Substitutions in a minibinder against Aste57867_18108

The target was the Aphanomyces protein Aste57867_18108: MPPTAPTAAASKKTIEESFRGESTRRAYNTYQKQFEAFLQAHKGGIAPEAAGTEDCTDFFHDLYTRGKKARTIDLAKSALVALFNSKSIKPNPAQDAIARQYIVGLQKFNKKNNID

The starting minibinder was: SEEEEKEEKKRKLIKQAKKIIKDAKKLLKKAIKKLKNGDGDFEDDIEDFEVDKVFFLQDYDKAKIDSERLKELMKKMNKLAAQIEVVEKLNAQ

Co-folded model of the target and the binder:
């Protein structure tokens, strides 16, 4: 008599995959919307298609001045990479070496200020 | 050793999850207080909760650990997330 597979619950793997995908999507959407709002408020309302690397690092600095942690700003960079990829913008302004070096610089400052 | 490494990762993940849950409970109370009084700001706290949850999931996935304790904590995070979302929407009316 073969055992019957459980019918009461979705597989553990499927539940974890759904949870993971939704959490990432929400976080990316949050920073993509904040970036668009930043462009509207501080960059004359340019569309993301017109944004360059300096617009990205200015946004990262804005996040820093609002007290966001370095790992969070790195996540925001990933969200912007995804945004620019979704619009087929090449080269990707958020992947520029200057944008990456800004994130590294924040990580060094955050490490020094760990006391707070 | 491999056993020590996995146990350390598990301990760190449990600590991380407990902090997220603690912060989520405070956030929920803060959001409810704003509904009552009209004062306060919890949007940064919601953002932090979402981000911390993403970081926890990334760290959990890399650790390759099967733990019932961690699964219970993840379910609790999800329940708190649903409650926070409801209160957030009520505040936005």
């Amino acid at each position: 008599m073969p055992p019957t597979a459980p019918t009461a619950a979705a597989s553990k793997k499927t539940i974890e995959e759904s949870f993971r995908g939704e959490s990432t999507r929400r976080a990316y959407n949050t920073y993509q919307k904040q970036f668009e709002a930043f462009l509207q408020a501080h960059k004359g309302g340019i569309a993301p298609e017109a944004a360059g690397t300096e617009d990205c690092t200015d946004f990262f600095h804005d996040l820093y001045t609002r007290g966001k942690k370095a790992r969070t700003i790195d996540l925001a960079k990933s969200a912007l990479v995804a945004l620019f990829n979704s619009k087929s913008i090449k080269p990707n302004p958020a992947q520029d070496a200057i944008a990456r070096q800004y994130i590294v610089g924040l990580q060094k400052f955050n490490k020094k200020n760990n006391i707070d | 050793s491999e056993e020590e490494e996995k146990e350390e990762k598990k301990r760190k993940l449990i600590k991380q999850a407990k902090k997220i849950i603690k912060d989520a409970k405070k956030l929920l109370k803060k959001a409810i207080k704003k509904l009552k009084n009209g004062d306060g700001d919890f949007e940064d706290d919601i953002e932090d909760f979402e981000v911390d949850k993403v970081f926890f999931l990334q760290d959990y996935d890399k650790a390759k650990i099967d733990s019932e304790r961690l699964k219970e904590l993840m379910k609790k995070m999800n329940k708190l997330a649903a409650q926070i979302e409801v209160v957030e929407k009520l505040n936005a009316q």

Every statement about binding rests on a prediction, with structures and outcomes alike computed rather than measured.

The first step made the binder substitutions Lys53→Pro/Gln58→Leu/Lys71→Arg. In the binder's second helix, Lys53 lay against target Phe19 and Gln58 hydrogen-bonded to target Arg71; in its third, Lys71 grazed target Lys12 and Glu16. The variant was predicted to bind far worse than the start. It could not be placed reliably on the target, plausibly because proline, lacking a backbone amide hydrogen, disrupted the second helix.

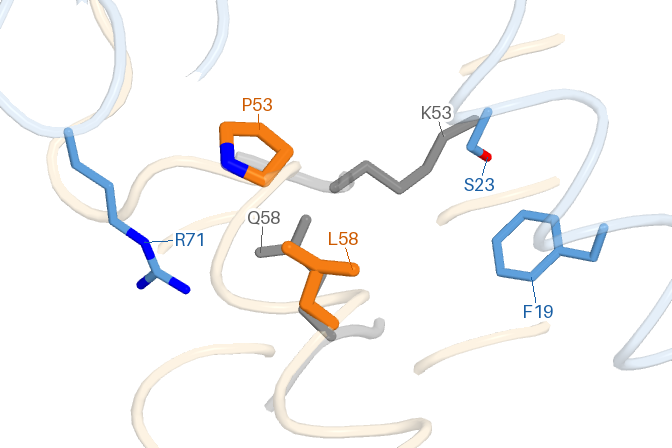
Lys53→Pro/Gln58→Leu overlaid on the earlier pose, with old side chains gray, new ones orange, and target Phe19, Ser23 and Arg71 blue. The close-ups each come from a single predicted structure, whose polar contacts are dashed; some don't hold up in repeat predictions, and the text doesn't count them.

Step two tried Glu50→Asp/Asp66→Lys/Asn78→Glu on the starting design. Glu50 formed a salt bridge with target Arg26, loop residue Asp66 had no steady partner, and Asn78 in the third helix touched target Phe19. This variant fell far behind in the prediction. No dependable pose emerged, so contacts could not explain the loss.

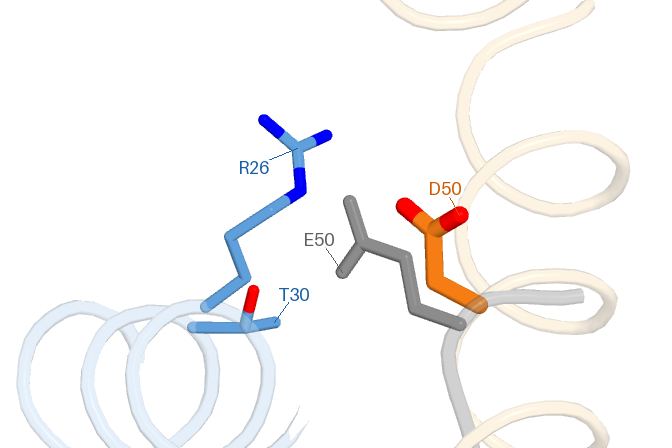
Glu50→Asp overlaid on the earlier pose, beside target Arg26 and Thr30.

Next came Glu47→Asp/Phe55→Tyr/Asp61→Gly, all in the second helix. Glu47 touched target Thr30, hydrogen-bonded to Tyr31 and Gln34, and paired with Lys68. Phe55 rested on target Arg71, Thr72 and Leu75, while Asp61 paired with target Arg20. The combination underperformed in silico. Tyr55 added hydrogen bonds to the target backbone, but Asp47 kept only the bond to Gln34 and Gly61 lost the salt bridge, losses that may have outweighed the gain.

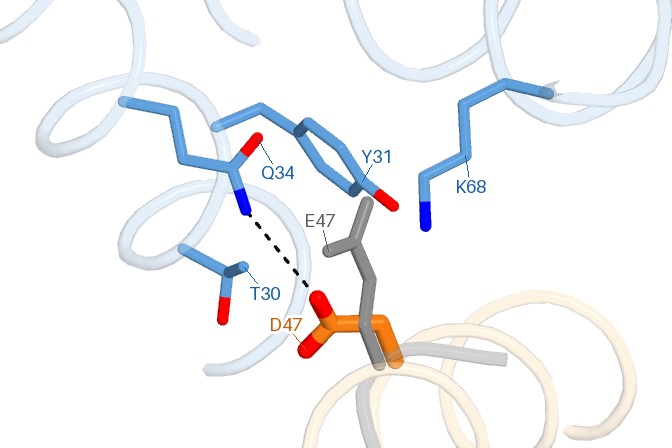
Glu47→Asp near target Thr30, Tyr31, Gln34 and Lys68.

Step four, Lys9→Ala/Glu47→Gly, changed a first-helix lysine without steady target contact and the same glutamate that reached target Thr30, Tyr31, Gln34 and Lys68. The modelled interaction got stronger, and this became the best design so far. Gly47 scarcely met the target, but binder Asp44 gained a salt bridge to target Arg66, Phe56 reached target Phe19, and Asn78 hydrogen-bonded to target Ser18. Removing a well-connected side chain may have let the helix settle more favorably, although neither substitution was tested alone.

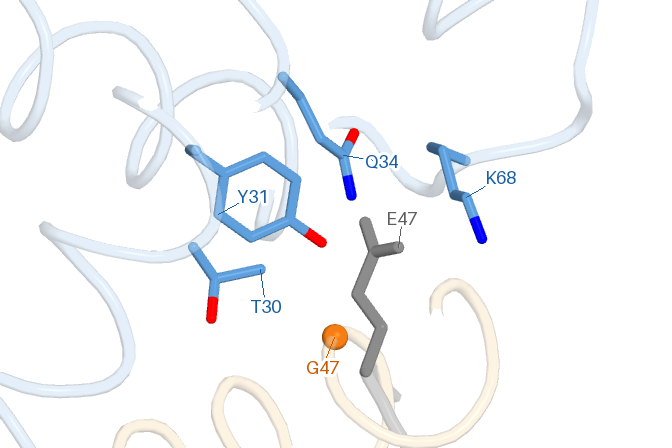
Glu47→Gly near target Thr30, Tyr31, Gln34 and Lys68.

On that background, step five introduced Glu50→Gln/Lys71→Val. Glu50 now lay against target Arg26 and Ala27, and binder Lys71 only brushed target Lys12 and Ile15. The pair came out ahead in the prediction and was carried forward. Gln50 kept the same neighbors, Val71 settled against Lys12 and Ile15, and binder Asn78 gained a hydrogen bond to target Arg26. A compact nonpolar side chain probably suited the surface around Ile15 better than a flexible, charged one.

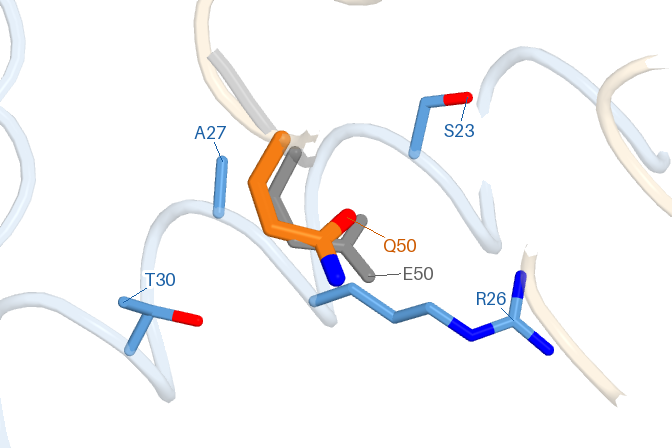
Glu50→Gln among target Ser23, Arg26, Ala27 and Thr30.

Step six made Glu43→His/Tyr60→Leu. Glu43 skimmed target Gln34, whereas Tyr60 both leaned on target Glu16 and hydrogen-bonded to it. Predicted binding was worse. His43 remained peripheral, Leu60 made no steady contact, and binder Lys53, Phe56 and Leu57 came away from target Phe19. The tyrosine, with a reach and hydroxyl that leucine lacks, may have held this end of the helix in place.

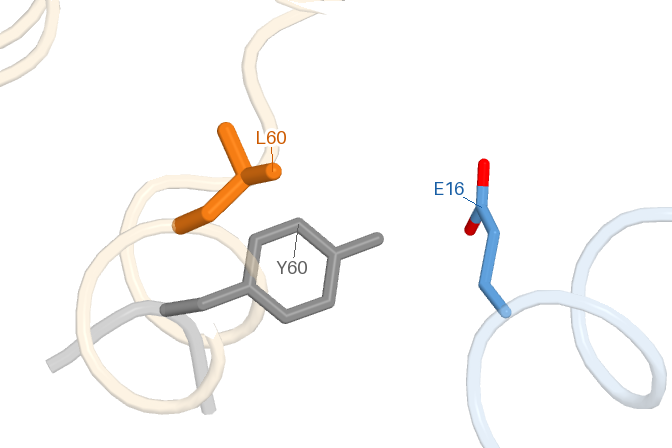
Tyr60→Leu beside target Glu16.

In step seven the substitutions were Ile46→Val/Lys53→Val/Phe55→Tyr. Ile46 had no steady partner, Lys53 touched target Phe19 but sat near the like charge of target Arg26, and Phe55 lay on target Arg71. The variant outperformed the best design so far in silico and replaced it. Val46 stayed off the target, Val53 kept the Phe19 contact, and Tyr55 hydrogen-bonded to the Arg71 backbone. Binder Asp52 engaged that arginine as Gln58 and Asp59 released it, and Gln50 bonded to target Thr30. Relief of charge repulsion was a plausible contributor.

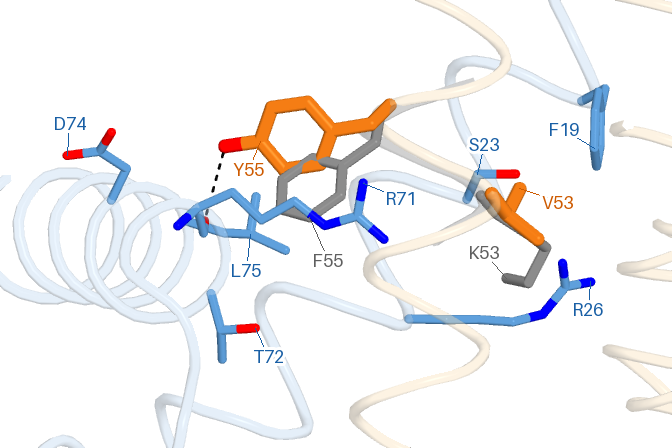
Phe55→Tyr/Lys53→Val with target residues including Phe19, Arg26, Arg71 and Leu75.

Step eight tested Val51→Asn/Met74→Leu. Val51 nestled among target Tyr31, Arg71, Thr72 and Leu75, and Met74 touched target Phe19. The modelled interaction became much weaker. Leu74 still reached Phe19, while Asn51 hydrogen-bonded to Tyr31 and Thr72 but lost Arg71 and Leu75. The new bonds probably could not repay the cost of burying a polar amide in a site suited to hydrocarbon.

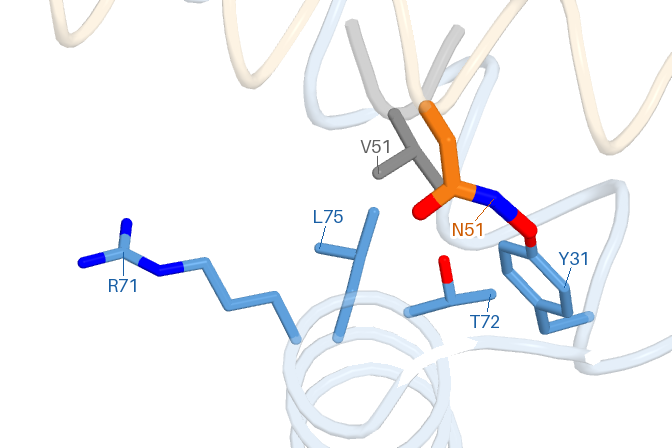
Val51→Asn among target Tyr31, Arg71, Thr72 and Leu75.

Gly47→Asp/Gln50→Asp followed in step nine. Gly47 lightly touched target Thr30 and Tyr31; Gln50 lay along target Arg26 and Ala27 and bonded to Thr30. This design underperformed by a wide margin in silico. Asp50 traded that bond for a salt bridge to Arg26, and Asp47 made only glancing contacts. Binder Asp44 lost target Arg66 and Val51 lost Tyr31, suggesting that the aspartates shifted the helix.

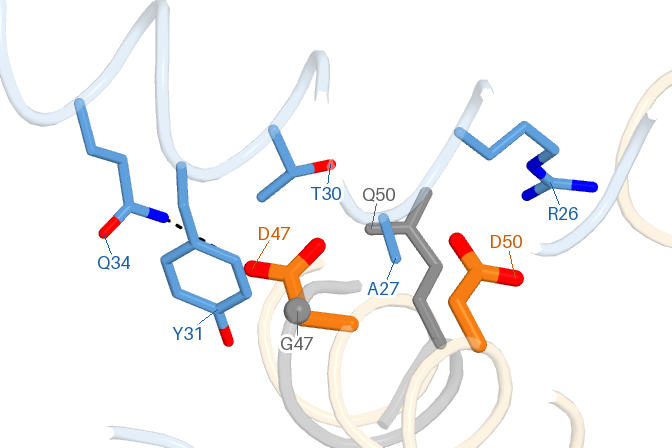
Gln50→Asp/Gly47→Asp facing target Arg26, Ala27, Thr30, Tyr31 and Gln34.

Step ten made Val53→Leu/Tyr55→Thr, where Val53 touched target Phe19 and Tyr55 lay on target Arg71 and bonded to its backbone. The prediction was essentially unchanged, and the pair was not kept. Both new side chains retained those neighbors, so the tyrosine's lost hydrogen bond appeared dispensable.

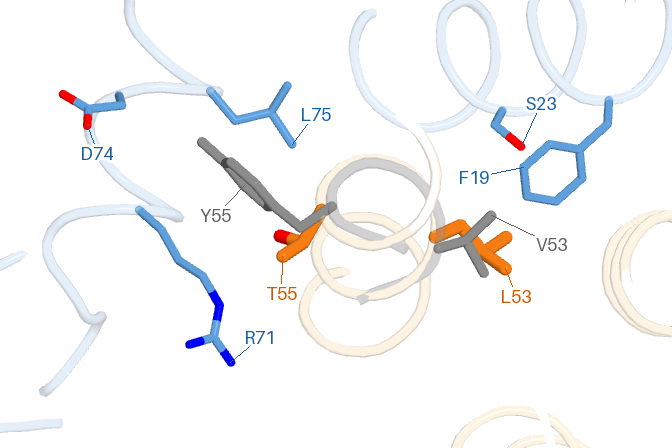
Tyr55→Thr/Val53→Leu with target Phe19, Ser23, Arg71, Asp74 and Leu75.

Step eleven combined Gly47→Ser/Phe49→Trp/Asp61→Lys. Gly47 grazed target Thr30 and Tyr31, Phe49 had no lasting contact, and Asp61 paired with target Arg20. The variant was predicted to bind far worse. Ser47 only brushed the target, and neither Trp49 nor Lys61 engaged it. A side chain at position 47, the lost salt bridge, or both could have been responsible.

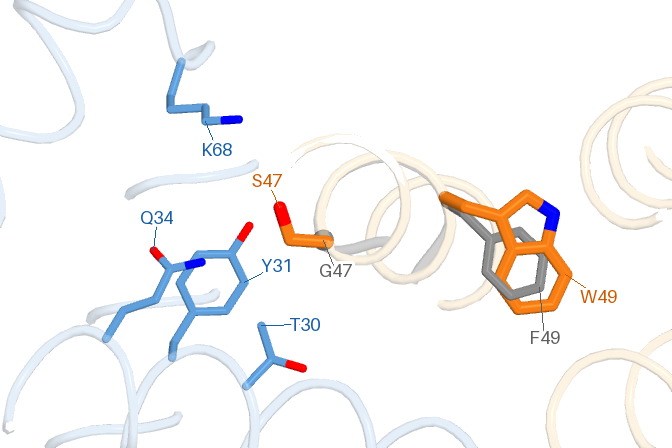
Gly47→Ser/Phe49→Trp with target Thr30, Tyr31, Gln34 and Lys68.

Step twelve was Asp48→Gln/Glu68→Ile. Binder Asp48 formed a salt bridge with target Lys68, and binder Glu68 formed one with target Lys12. The result was about level in silico and was not adopted. Gln48 merely skimmed target Tyr31 and Thr72, and Ile68 had no steady partner. These bridges probably contributed little, as is common where water competes for charged groups.

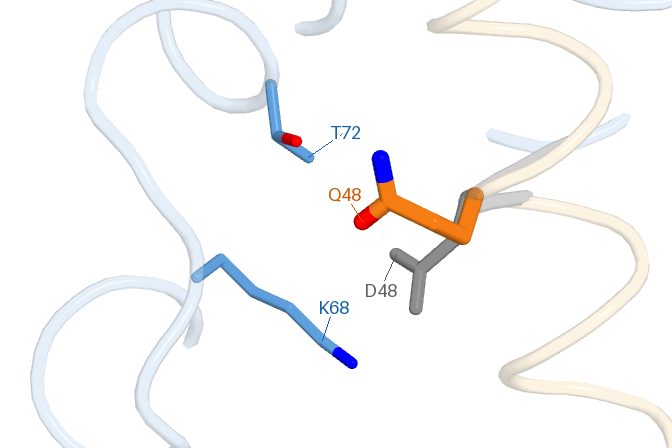
Asp48→Gln near target Lys68 and Thr72.

Step thirteen introduced Gly47→Ser/Asp52→Glu/Asn78→Asp. Gly47 sat lightly by target Thr30 and Tyr31, Asp52 paired with target Arg71, and Asn78 touched target Phe19 and bonded to Arg26. The trio came out behind in the prediction. Asp78 formed a salt bridge with Arg26, but Glu52 lost its partner and Ser47 again made only faint contacts. Either of the latter changes might explain the decline.

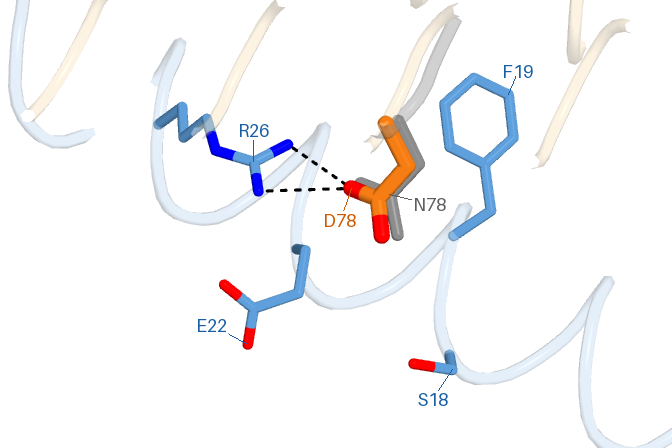
Asn78→Asp near target Ser18, Phe19, Glu22 and Arg26.

In step fourteen, Gln50→Glu/Val51→Ile/Asn78→Asp altered the glutamine bonded to target Thr30, the valine beside target Tyr31 and Leu75, and the asparagine bonded to target Arg26. The modelled interaction held about steady, leaving the best design so far in place. Glu50 kept the glutamine's contacts, Ile51 kept the valine's except target Arg71, and Asp78 again paired with Arg26. Set against the aspartate variants, this suggested that length mattered more than charge at position 50.

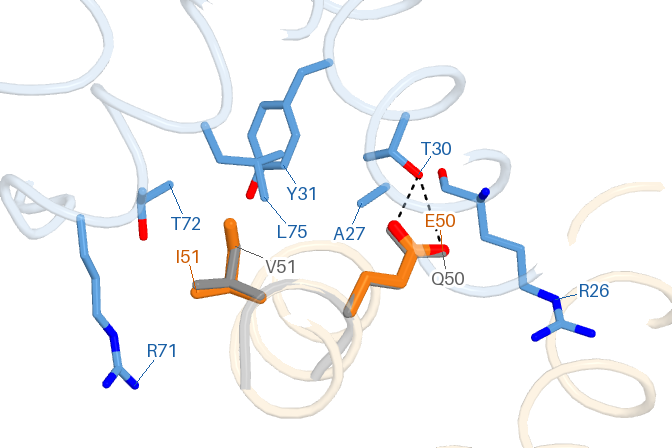
Val51→Ile/Gln50→Glu with target residues including Arg26, Thr30, Tyr31 and Leu75.

Step fifteen made Asp61→Lys/Asn78→Arg, replacing the partners of target Arg20 and Arg26, respectively. Predicted binding stayed about the same, and neither substitution was retained. Lys61 brought a like charge close to Arg20, while Arg78 stayed on target Phe19, paired with Glu22, and hydrogen-bonded to Ser18 and the Ile15 backbone. Gains and losses may have cancelled, or the charge at position 61 may have mattered little.

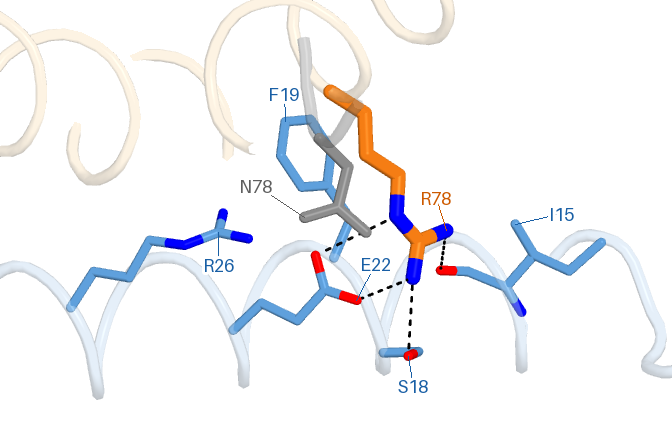
Asn78→Arg among target Ile15, Ser18, Phe19, Glu22 and Arg26.

Step sixteen tried Tyr55→Ile/Lys75→Val. Tyr55 touched and bonded to target Arg71, and Lys75 rested on target Ile15. The variant roughly tied in the prediction and was set aside. Both replacements kept their neighbors, and binder Gln58 and Asp59 took over from Asp52 at Arg71, which apparently accepted alternative polar partners.

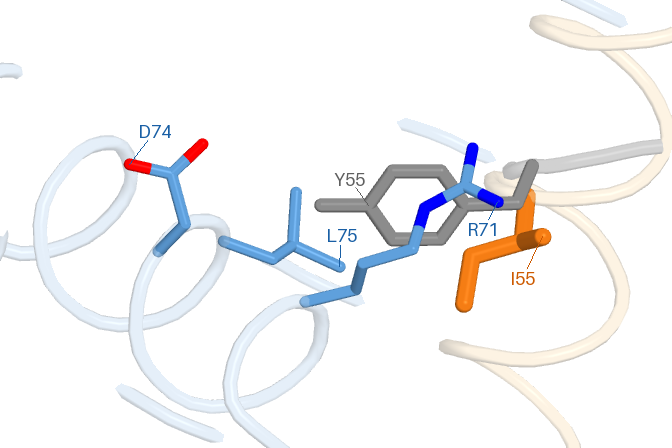
Tyr55→Ile beside target Arg71, Asp74 and Leu75.

The best design overall came from step seven and carried Lys9→Ala/Ile46→Val/Glu47→Gly/Glu50→Gln/Lys53→Val/Phe55→Tyr/Lys71→Val. It had a confidently modelled interface and was predicted to bind far better than the start. Its sequence was: SEEEEKEEAKRKLIKQAKKIIKDAKKLLKKAIKKLKNGDGDFEDDVGDFQVDVVYFLQDYDKAKIDSERLVELMKKMNKLAAQIEVVEKLNAQ

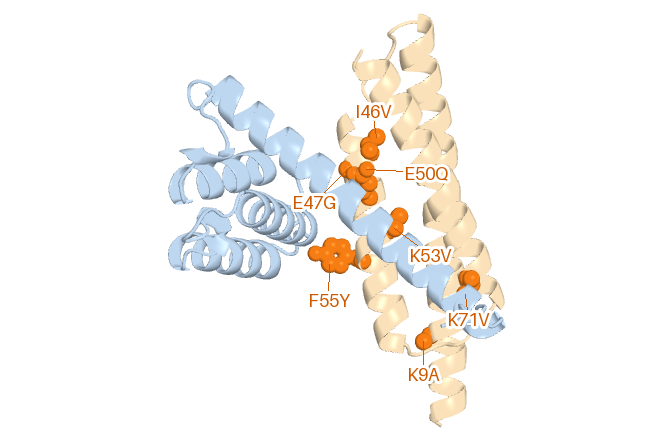
The final complex, with the target pale blue, the binder pale orange, and side chains differing from the start as orange spheres.

The predictions favored an interface carried by the binder's second and third helices. Its nonpolar contacts came from valine or isoleucine at 51 against target Tyr31 and Leu75, Val71 against target Ile15, and valine or leucine at 53, which joined binder Phe56, Leu57, Met74 and Met77 around target Phe19. Alongside these, the predictions favored glycine at 47, glutamine or glutamate at 50, tyrosine at 60 for target Glu16, and an acidic partner for target Arg71. Binder positions 55 and 78 tolerated several side chains.

The choices to avoid, inferred from combined substitutions, were proline at 53, asparagine at 51, aspartate at 50, leucine at 60, and even a small side chain such as serine at 47. Across the predictions, fit between the helices and the target seemed to count for more than any added hydrogen bond or salt bridge.